# Fitting a helical minibinder to the loops of a cytochrome c

How does a helix grip a surface made mostly of loops? This site mixes hydrophobic side chains with polar amides and exposed backbone, so a binder has to cover the greasy parts without stranding polar groups away from water.

Our target is a class I cytochrome c from Rhodothermus: MRTLQVVLLGLAVLAACRSEGQTPSASSEDQVLQLGRRVFQNYCATCHQPNGQGVPGIYPPLTPNEWVQGDKGRLIRLVLHGAQGEMKVGEEVYNNVMTAHDFLTDEQIAAVLTFIRQNFGNQADPVTPEEVAAVRAASRQQGPWDPAVLWEQTGIPQGGD

We start from this 72-residue minibinder: DLEEIYRSMPKQEKLQFLVMLILTGIIDLEKEPEAPEKMIRLMKETGLSEEEIRKFREFVEWKKEKKREENQ

Predicted structure:
């Protein structure tokens, strides 16, 4: 009885430790959202809170609004290079610093923006690593953004010269 | 020294620095209930606006309410 229970507990622990890279039923979309949730928890949730509600008057919510559900290029620029200055989100004005996240990979930024755009009540199209790469290449020396200026920075740069 | 760091940073970053100390748990409001009033005094001494101080007071109340909900 006790020997069998110890063996079962040991197998469960080993299975839990190995399951992250060996989930046989996970789709590629599930893998993107799992990565996005991890990136969100590690780099976004302290300010925006685990439920995406933000901190009233301090950090804007990630619930449906014109920044989260709007132009993907603008949102990628915001996350890559951060912002400083007055930012209107819905009817509220925020005036704090969002730091740059350009140390994250294109896959990580694509995953976290996809996660945000499909959670907290949002239903917006995913962001691809190729879209992040294009914006990163076009904006390497920009930021932190003035939100009023950033609002006009739309679109995904097209490939080529 | 947290106060020395606070005094040395740009004014536009001071409010969020204090907010982050509380959000990360570096300052625990249950263990240090006097900290918000000390922080507000420091904000006034370093020239933060009445609007910034009001936002901080509202944040502190929001955090206390969130903690009460967790303890339910």
């Amino acid at each position: 009885m006790r020997t069998l229970q110890v063996v079962l507990l040991g197998l469960a622990v080993l299975a839990a430790c190995r399951s992250e890279g060996q989930t046989p039923s996970a789709s590629s979309e599930d893998q993107v959202l799992q990565l996005g949730r991890r990136v969100f928890q590690n780099y976004c949730a302290t300010c925006h809170q685990p439920n995406g509600q933000g901190v009233p008057g301090i950090y804007p919510p990630l619930t449906p609004n014109e920044w989260v559900q709007g132009d993907k290029g603008r949102l990628i620029r915001l996350v890559l290079h951060g912002a400083q200055g007055e930012m209107k989100v819905g009817e509220e004005v925020y005036n704090n610093v969002m730091t740059a996240h350009d140390f994250l990979t294109d896959e990580q930024i694509a995953a976290v923006l996809t996660f945000i755009r499909q959670n907290f009540g949002n239903q917006a199209d995913p962001v691809t690593p190729e879209e992040v790469a294009a914006v990163r290449a076009a904006s390497r020396q920009q930021g932190p953004w003035d939100p009023a200026v950033l609002w006009e920075q739309t679109g995904i740069p097209q490939g080529g010269d | 020294d947290l106060e020395e760091i606070y005094r040395s940073m740009p004014k536009q970053e001071k409010l969020q620095f204090l907010v982050m100390l509380i959000l990360t748990g570096i300052i625990d409001l249950e263990k240090e209930p006097e900290a918000p009033e000390k922080m507000i005094r420091l904000m006034k001494e370093t020239g933060l606006s009445e609007e910034e101080i009001r936002k901080f007071r509202e944040f502190v109340e929001w955090k206390k309410e969130k903690k009460r909900e967790e303890n339910q």

Its second helix faces target T46, C47, I58, Y59, Q84 and V97, while its fourth meets target Q49, V55 and P56. All structures and binding effects here are computed predictions, with nothing measured. We compare each mutant with the template, the best design so far.

## E13W

The modelled interaction gets stronger. Binder E13, on helix 2, only grazes target V97, whereas tryptophan rests against both V97 and T99. Its broad ring probably covers their methyl groups better than a charged carboxylate can. W13 joins the template.

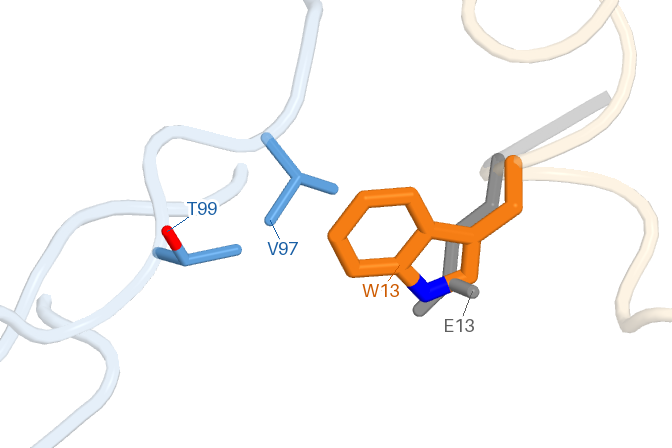
E13W beside target V97 and T99, with the old side chain in gray, the new one in orange and target residues in blue. Here and below, any dashes link polar atoms that lie close in one sampled model; the text goes by what most predictions agree on, which may be fewer bonds.

## W13R/K55A

Here the predicted interaction becomes much weaker. Arginine keeps the contact with target V97 but gives up T99. On helix 4, alanine still brushes target G57 and I58 but no longer reaches V93. Losing the ring is a plausible cause, although we cannot separate the two substitutions.

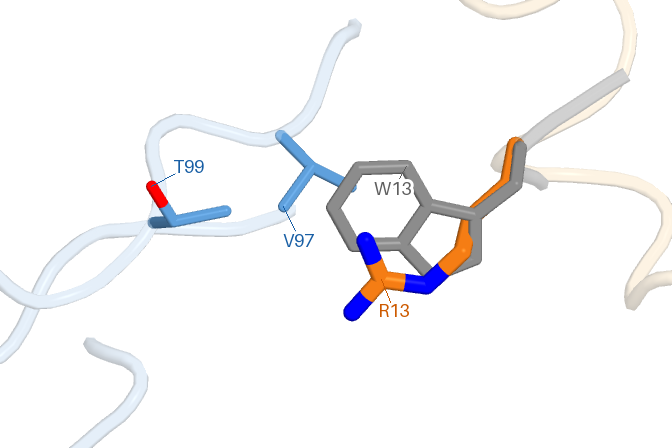
W13R with target V97 and T99.

## W13E/E58K/K63Y

This mutant weakens the modelled interaction. Glutamate returns to skimming target V97, and binder K66 loses its hydrogen bond to target Q49. Binder positions 58 and 63 make no lasting contact before or after, so the result fits the earlier preference for tryptophan.

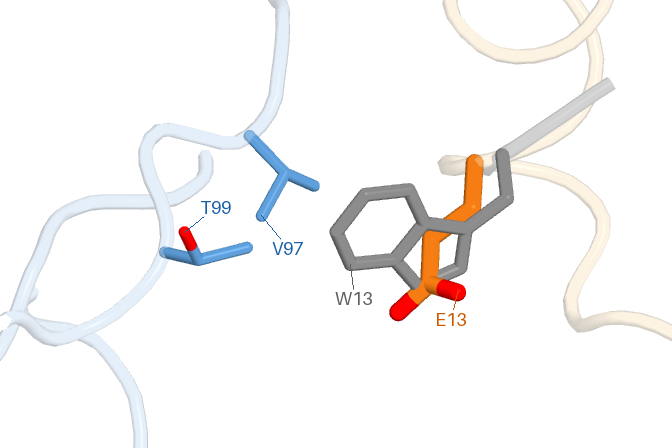
W13E with target V97 and T99.

## Q12K/K55S

The computed interaction stays about the same. Binder K12 keeps the contact with target Q84, adds a hydrogen bond to it and reaches V97, while binder S55 loses a faint touch on target V93. The added contacts bring no net benefit, and neither substitution is kept.

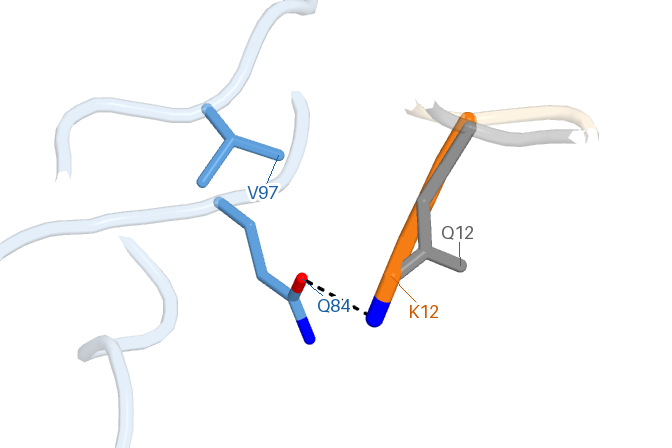
Q12K near target Q84 and V97.

## L15A/L23I/K55R

We get a far weaker modelled interaction. Shortening binder L15 removes its packing against target I58. Binder I23 settles against target T46, and binder R55 hydrogen-bonds to the backbone of target G57 and V93. Those gains may be too small to repay the lost hydrophobic cover, though no substitution is tested alone.

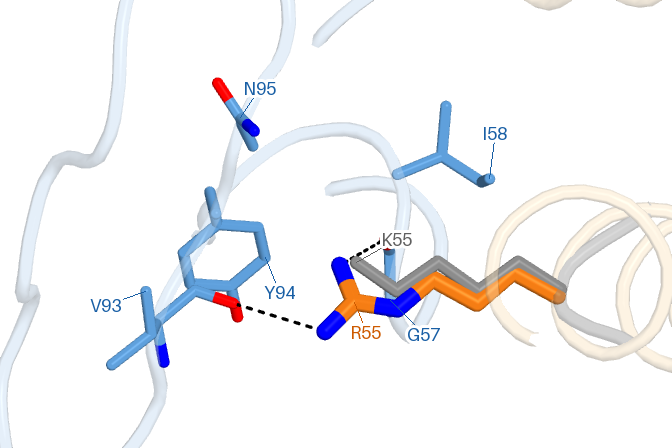
K55R with target G57, I58, V93, Y94 and N95, the old binder laid onto the new pose.

## W13N/L15T/Q16L

The predicted interaction weakens sharply. The binder cannot be placed reliably, so we can only ask what the old side chains provide. In the template, W13 covers target V97 and T99, and L15 meets target I58. Binder Q16 hydrogen-bonds to target Y59 and the V97 backbone. Smaller polar residues would offer less cover, and a leucine side chain cannot form hydrogen bonds.

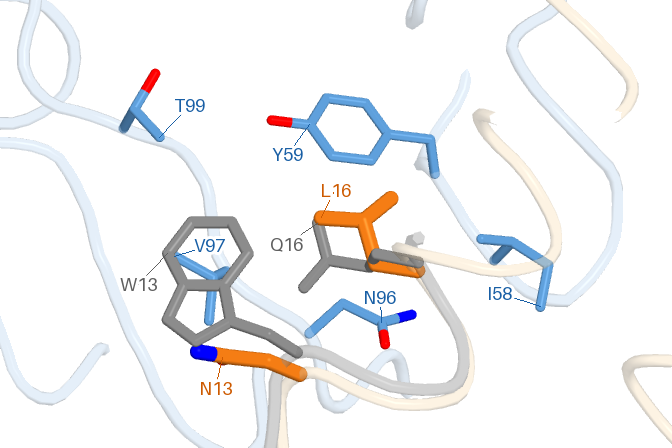
Q16L and W13N with target I58, Y59, N96, V97 and T99.

## W13E/M20R/E58K

Predicted binding is weaker. The tryptophan's packing disappears again, and binder position 58 still has no stable contact. Where binder M20 lies against target T46, C47 and Y59, arginine only skims the last two. A charge may suit this patch poorly, but W13E could account for the decline by itself.

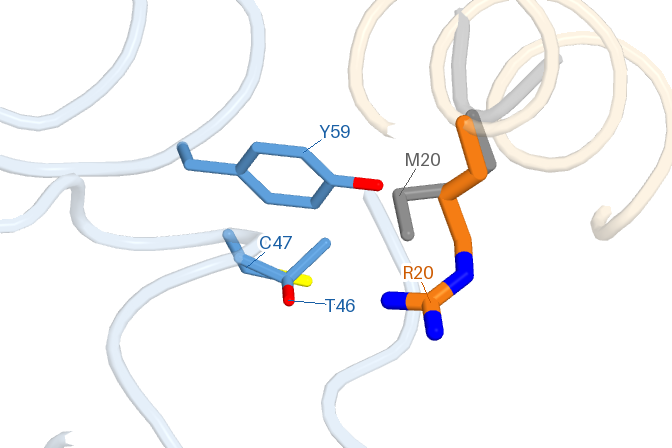
M20R beside target T46, C47 and Y59.

## T24P

The modelled interaction is essentially unchanged. Binder position 24 loses its slight touch on target T46, while binder K55 gains a hydrogen bond to the backbone of target V93. Proline often disturbs helices, yet no net cost appears here. The template keeps T24.

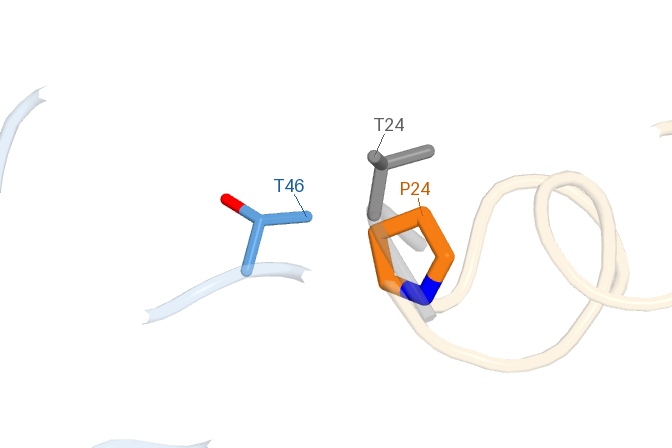
T24P near target T46.

## V19A/L23M/K55M

Together these make the computed interaction much weaker. No dependable pose emerges. In the template, V19 sits against target I58, while L23 and K55 make only glancing contacts. Trimming the valine may leave a gap, but either methionine could also contribute.

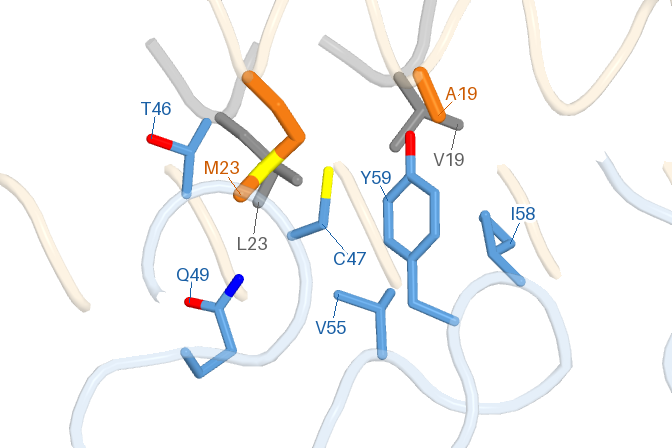
L23M and V19A with target T46, C47, Q49, V55, I58 and Y59.

## Q12H/K55M/F59Y

The modelled interaction again gets far weaker, and the binder's placement is uncertain. In the template, Q12 contacts target Q84 and F59 rests on target V55. Tyrosine would bring a hydroxyl to that nonpolar contact, which is one possible explanation among three simultaneous changes.

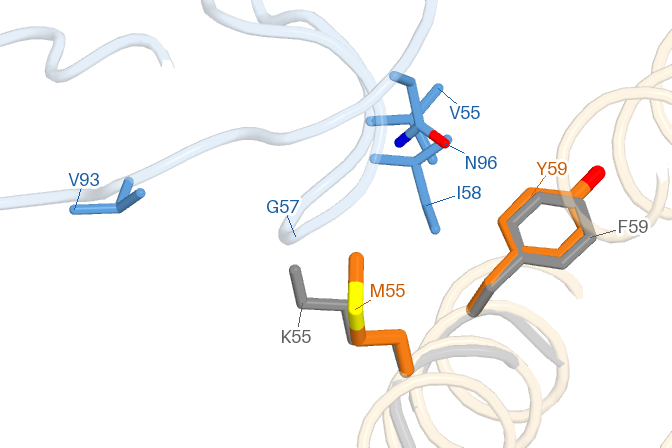
K55M and F59Y with target V55, G57, I58, V93 and N96, the mutant laid onto the template's pose.

## Q12N/M20L

This pair strengthens the modelled interaction. The shorter amide at binder position 12 trades packing against target Q84 for a hydrogen bond to it. Binder L20 keeps target Y59 but lets go of T46 and C47. A better-placed amide or a less flexible hydrophobic side chain could be responsible, and both substitutions enter the template.

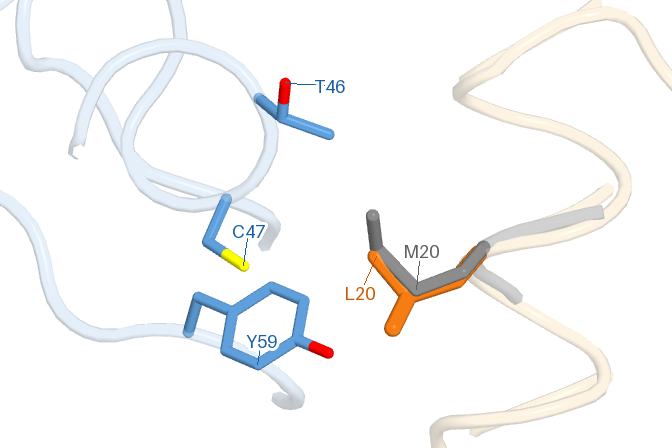
M20L with target T46, C47 and Y59.

## V19L

One extra carbon leaves the predicted interaction much weaker. Leucine still meets target I58, but binder L15 loses its hold on that residue, and binder Q16 loses its packing against target N96 and V97. The larger side chain seems to prop its neighbours away from the surface.

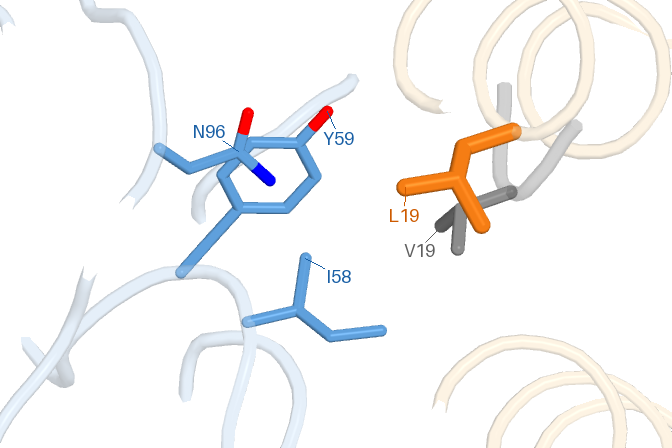
V19L near target I58, Y59 and N96.

## W62M

Computed binding weakens greatly. Binder W62 spans target Q49, V55 and P56, whereas methionine merely brushes P56. Hydrogen bonds from binder Q16 to target Y59 and from binder K66 to target Q49 also vanish. Q16 now leans on target Y59, and binder K55 contacts target G57 and bonds to its backbone, but these gains apparently cannot replace a wide, flat ring.

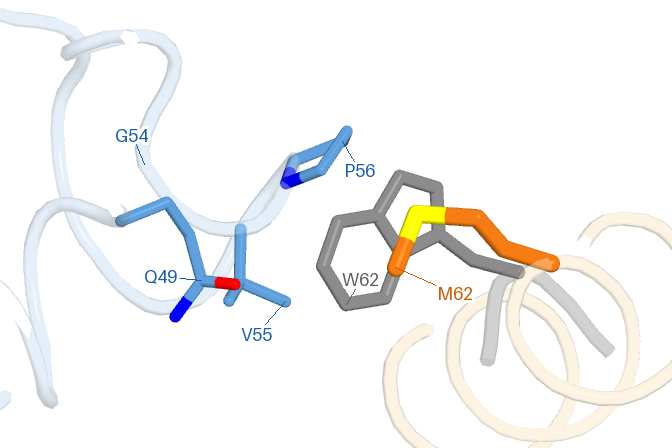
W62M with target Q49, G54, V55 and P56.

## M9A/L18F/K55L

The modelled interaction grows stronger. Binder L55 lies against target G57, which lysine only grazes. Glycine leaves the backbone accessible, and leucine may fit well against it. Binder positions 9, in a loop, and 18, on helix 2, have no lasting target contact before or after, though they could act through the fold. All three substitutions are carried forward.

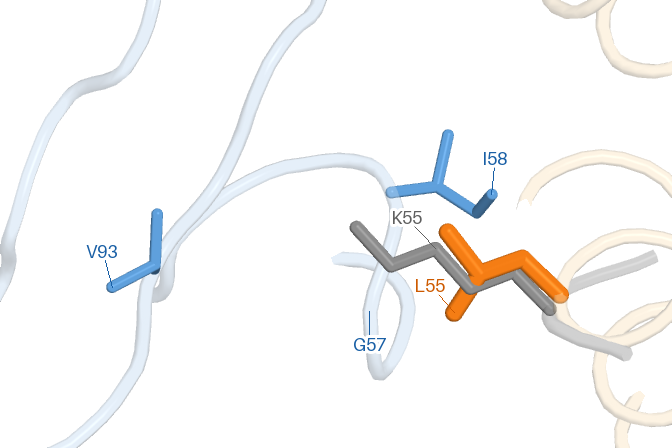
K55L beside target G57, I58 and V93.

## L23R

The predicted interaction becomes far weaker, with no trustworthy pose. In the current template, L23 sits against target T46. A long, charged side chain probably cannot take that place without crowding or giving up contact with water.

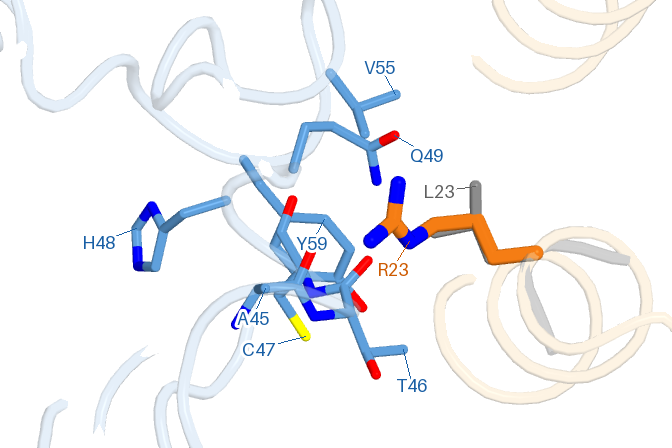
L23R with target A45, T46, C47, H48, Q49, V55 and Y59, the mutant laid onto the template's pose.

## Q16H

With histidine, the modelled interaction is weaker. The hydrogen bond to target Y59 survives, but the bond to the V97 backbone and the packing against N96 and V97 do not. Binder V19 gains contact with target Y59 as binder L15 loses target I58. Glutamine's flexible amide appears better suited to bridging the two target loop segments.

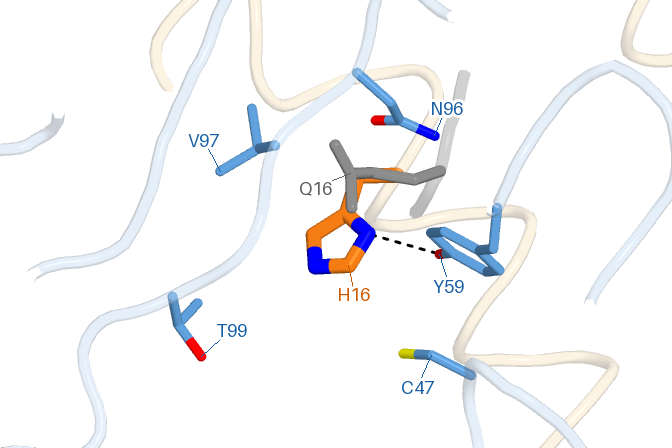
Q16H with target C47, Y59, N96, V97 and T99.

## Q16R/K66E

We see a much weaker computed interaction. Arginine lies against target Y59 and V97, but swaps glutamine's hydrogen bonds for one to the backbone of target N95. Binder L15 and V19 both come off target I58. Binder K66 has no stable contact in this template, and glutamate only skims target Q49 and Q53, so disruption along helix 2 looks the likelier cause.

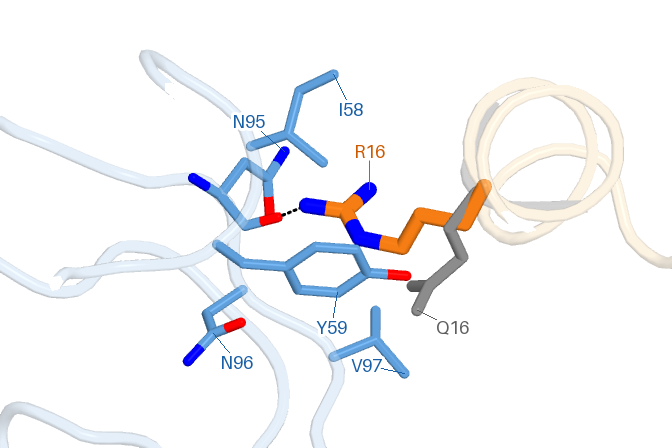
Q16R near target I58, Y59, N95, N96 and V97.

## L55M/F59P/W62H

The modelled interaction weakens severely, and no reliable arrangement is found. These substitutions replace the side chains holding helix 4 against target Q49, V55, P56 and G57. Histidine offers less surface than tryptophan, and proline may distort the helix, but their shares are unresolved.

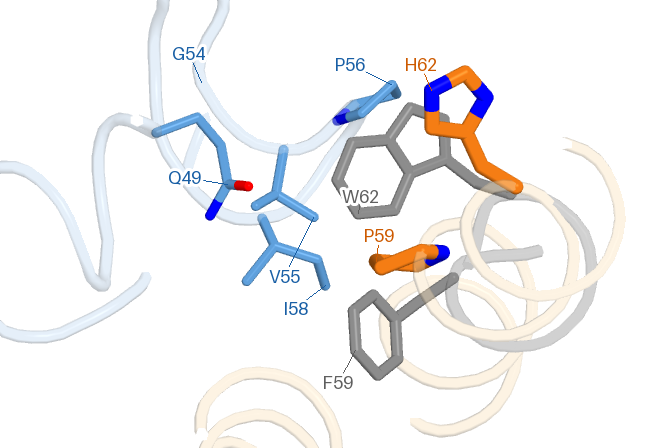
W62H and F59P with target Q49, G54, V55, P56 and I58, the mutant laid onto the template's pose.

## F59Q

This substitution alone makes predicted binding far weaker. The binder has no well-defined placement once a polar amide replaces the ring resting on target V55. Mutants carrying tyrosine or proline here also fare badly, consistent with a need for nonpolar bulk on an intact helix.

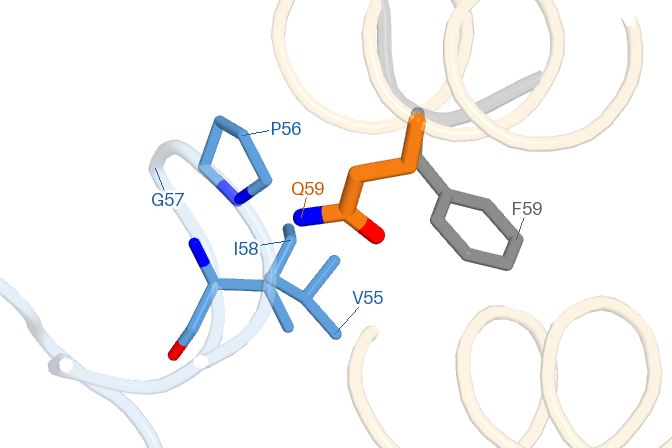
F59Q with target V55, P56, G57 and I58, the mutant laid onto the template's pose.

## What this target wants from a binder

The best design carries M9A/Q12N/E13W/L18F/M20L/K55L: DLEEIYRSAPKNWKLQFFVLLILTGIIDLEKEPEAPEKMIRLMKETGLSEEEIRLFREFVEWKKEKKREENQ

Its modelled interaction is far stronger than that of the starting design, and its interface is predicted with confidence.

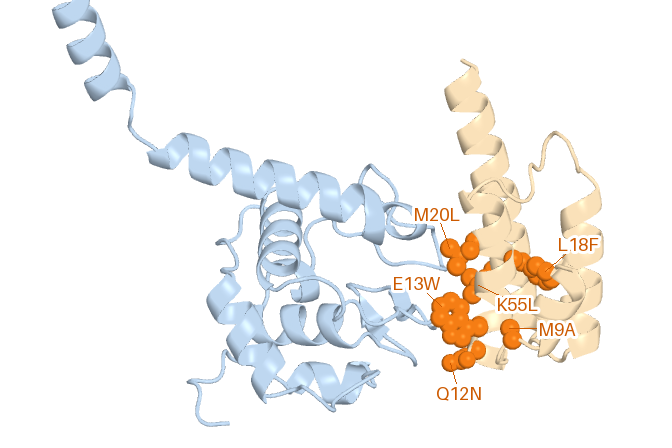
The whole final complex, with the target pale blue, the binder pale orange and side chains that differ from the start as orange spheres.

The predictions favor closely fitted hydrophobic side chains around a pair of amides. On binder helix 2, that means a broad ring at W13 over target V97 and T99, L15 and a compact V19 against target I58, and nonpolar L23 beside target T46. Binder Q16 links target Y59 to the V97 backbone. Binder N12 hydrogen-bonds to target Q84, although its benefit is seen only together with L20.

On helix 4, they favor F59 against target V55 and W62 across target Q49, V55 and P56. Binder L55 against target G57 also fits, with the credit shared among its companion substitutions.

They disfavor extra bulk at binder position 19, arginine at 23, replacing the amide at 16, and removing the rings at 13, 59 or 62. In these models, a new hydrogen bond does not rescue a mutant that gives up the packing against target I58 or V55.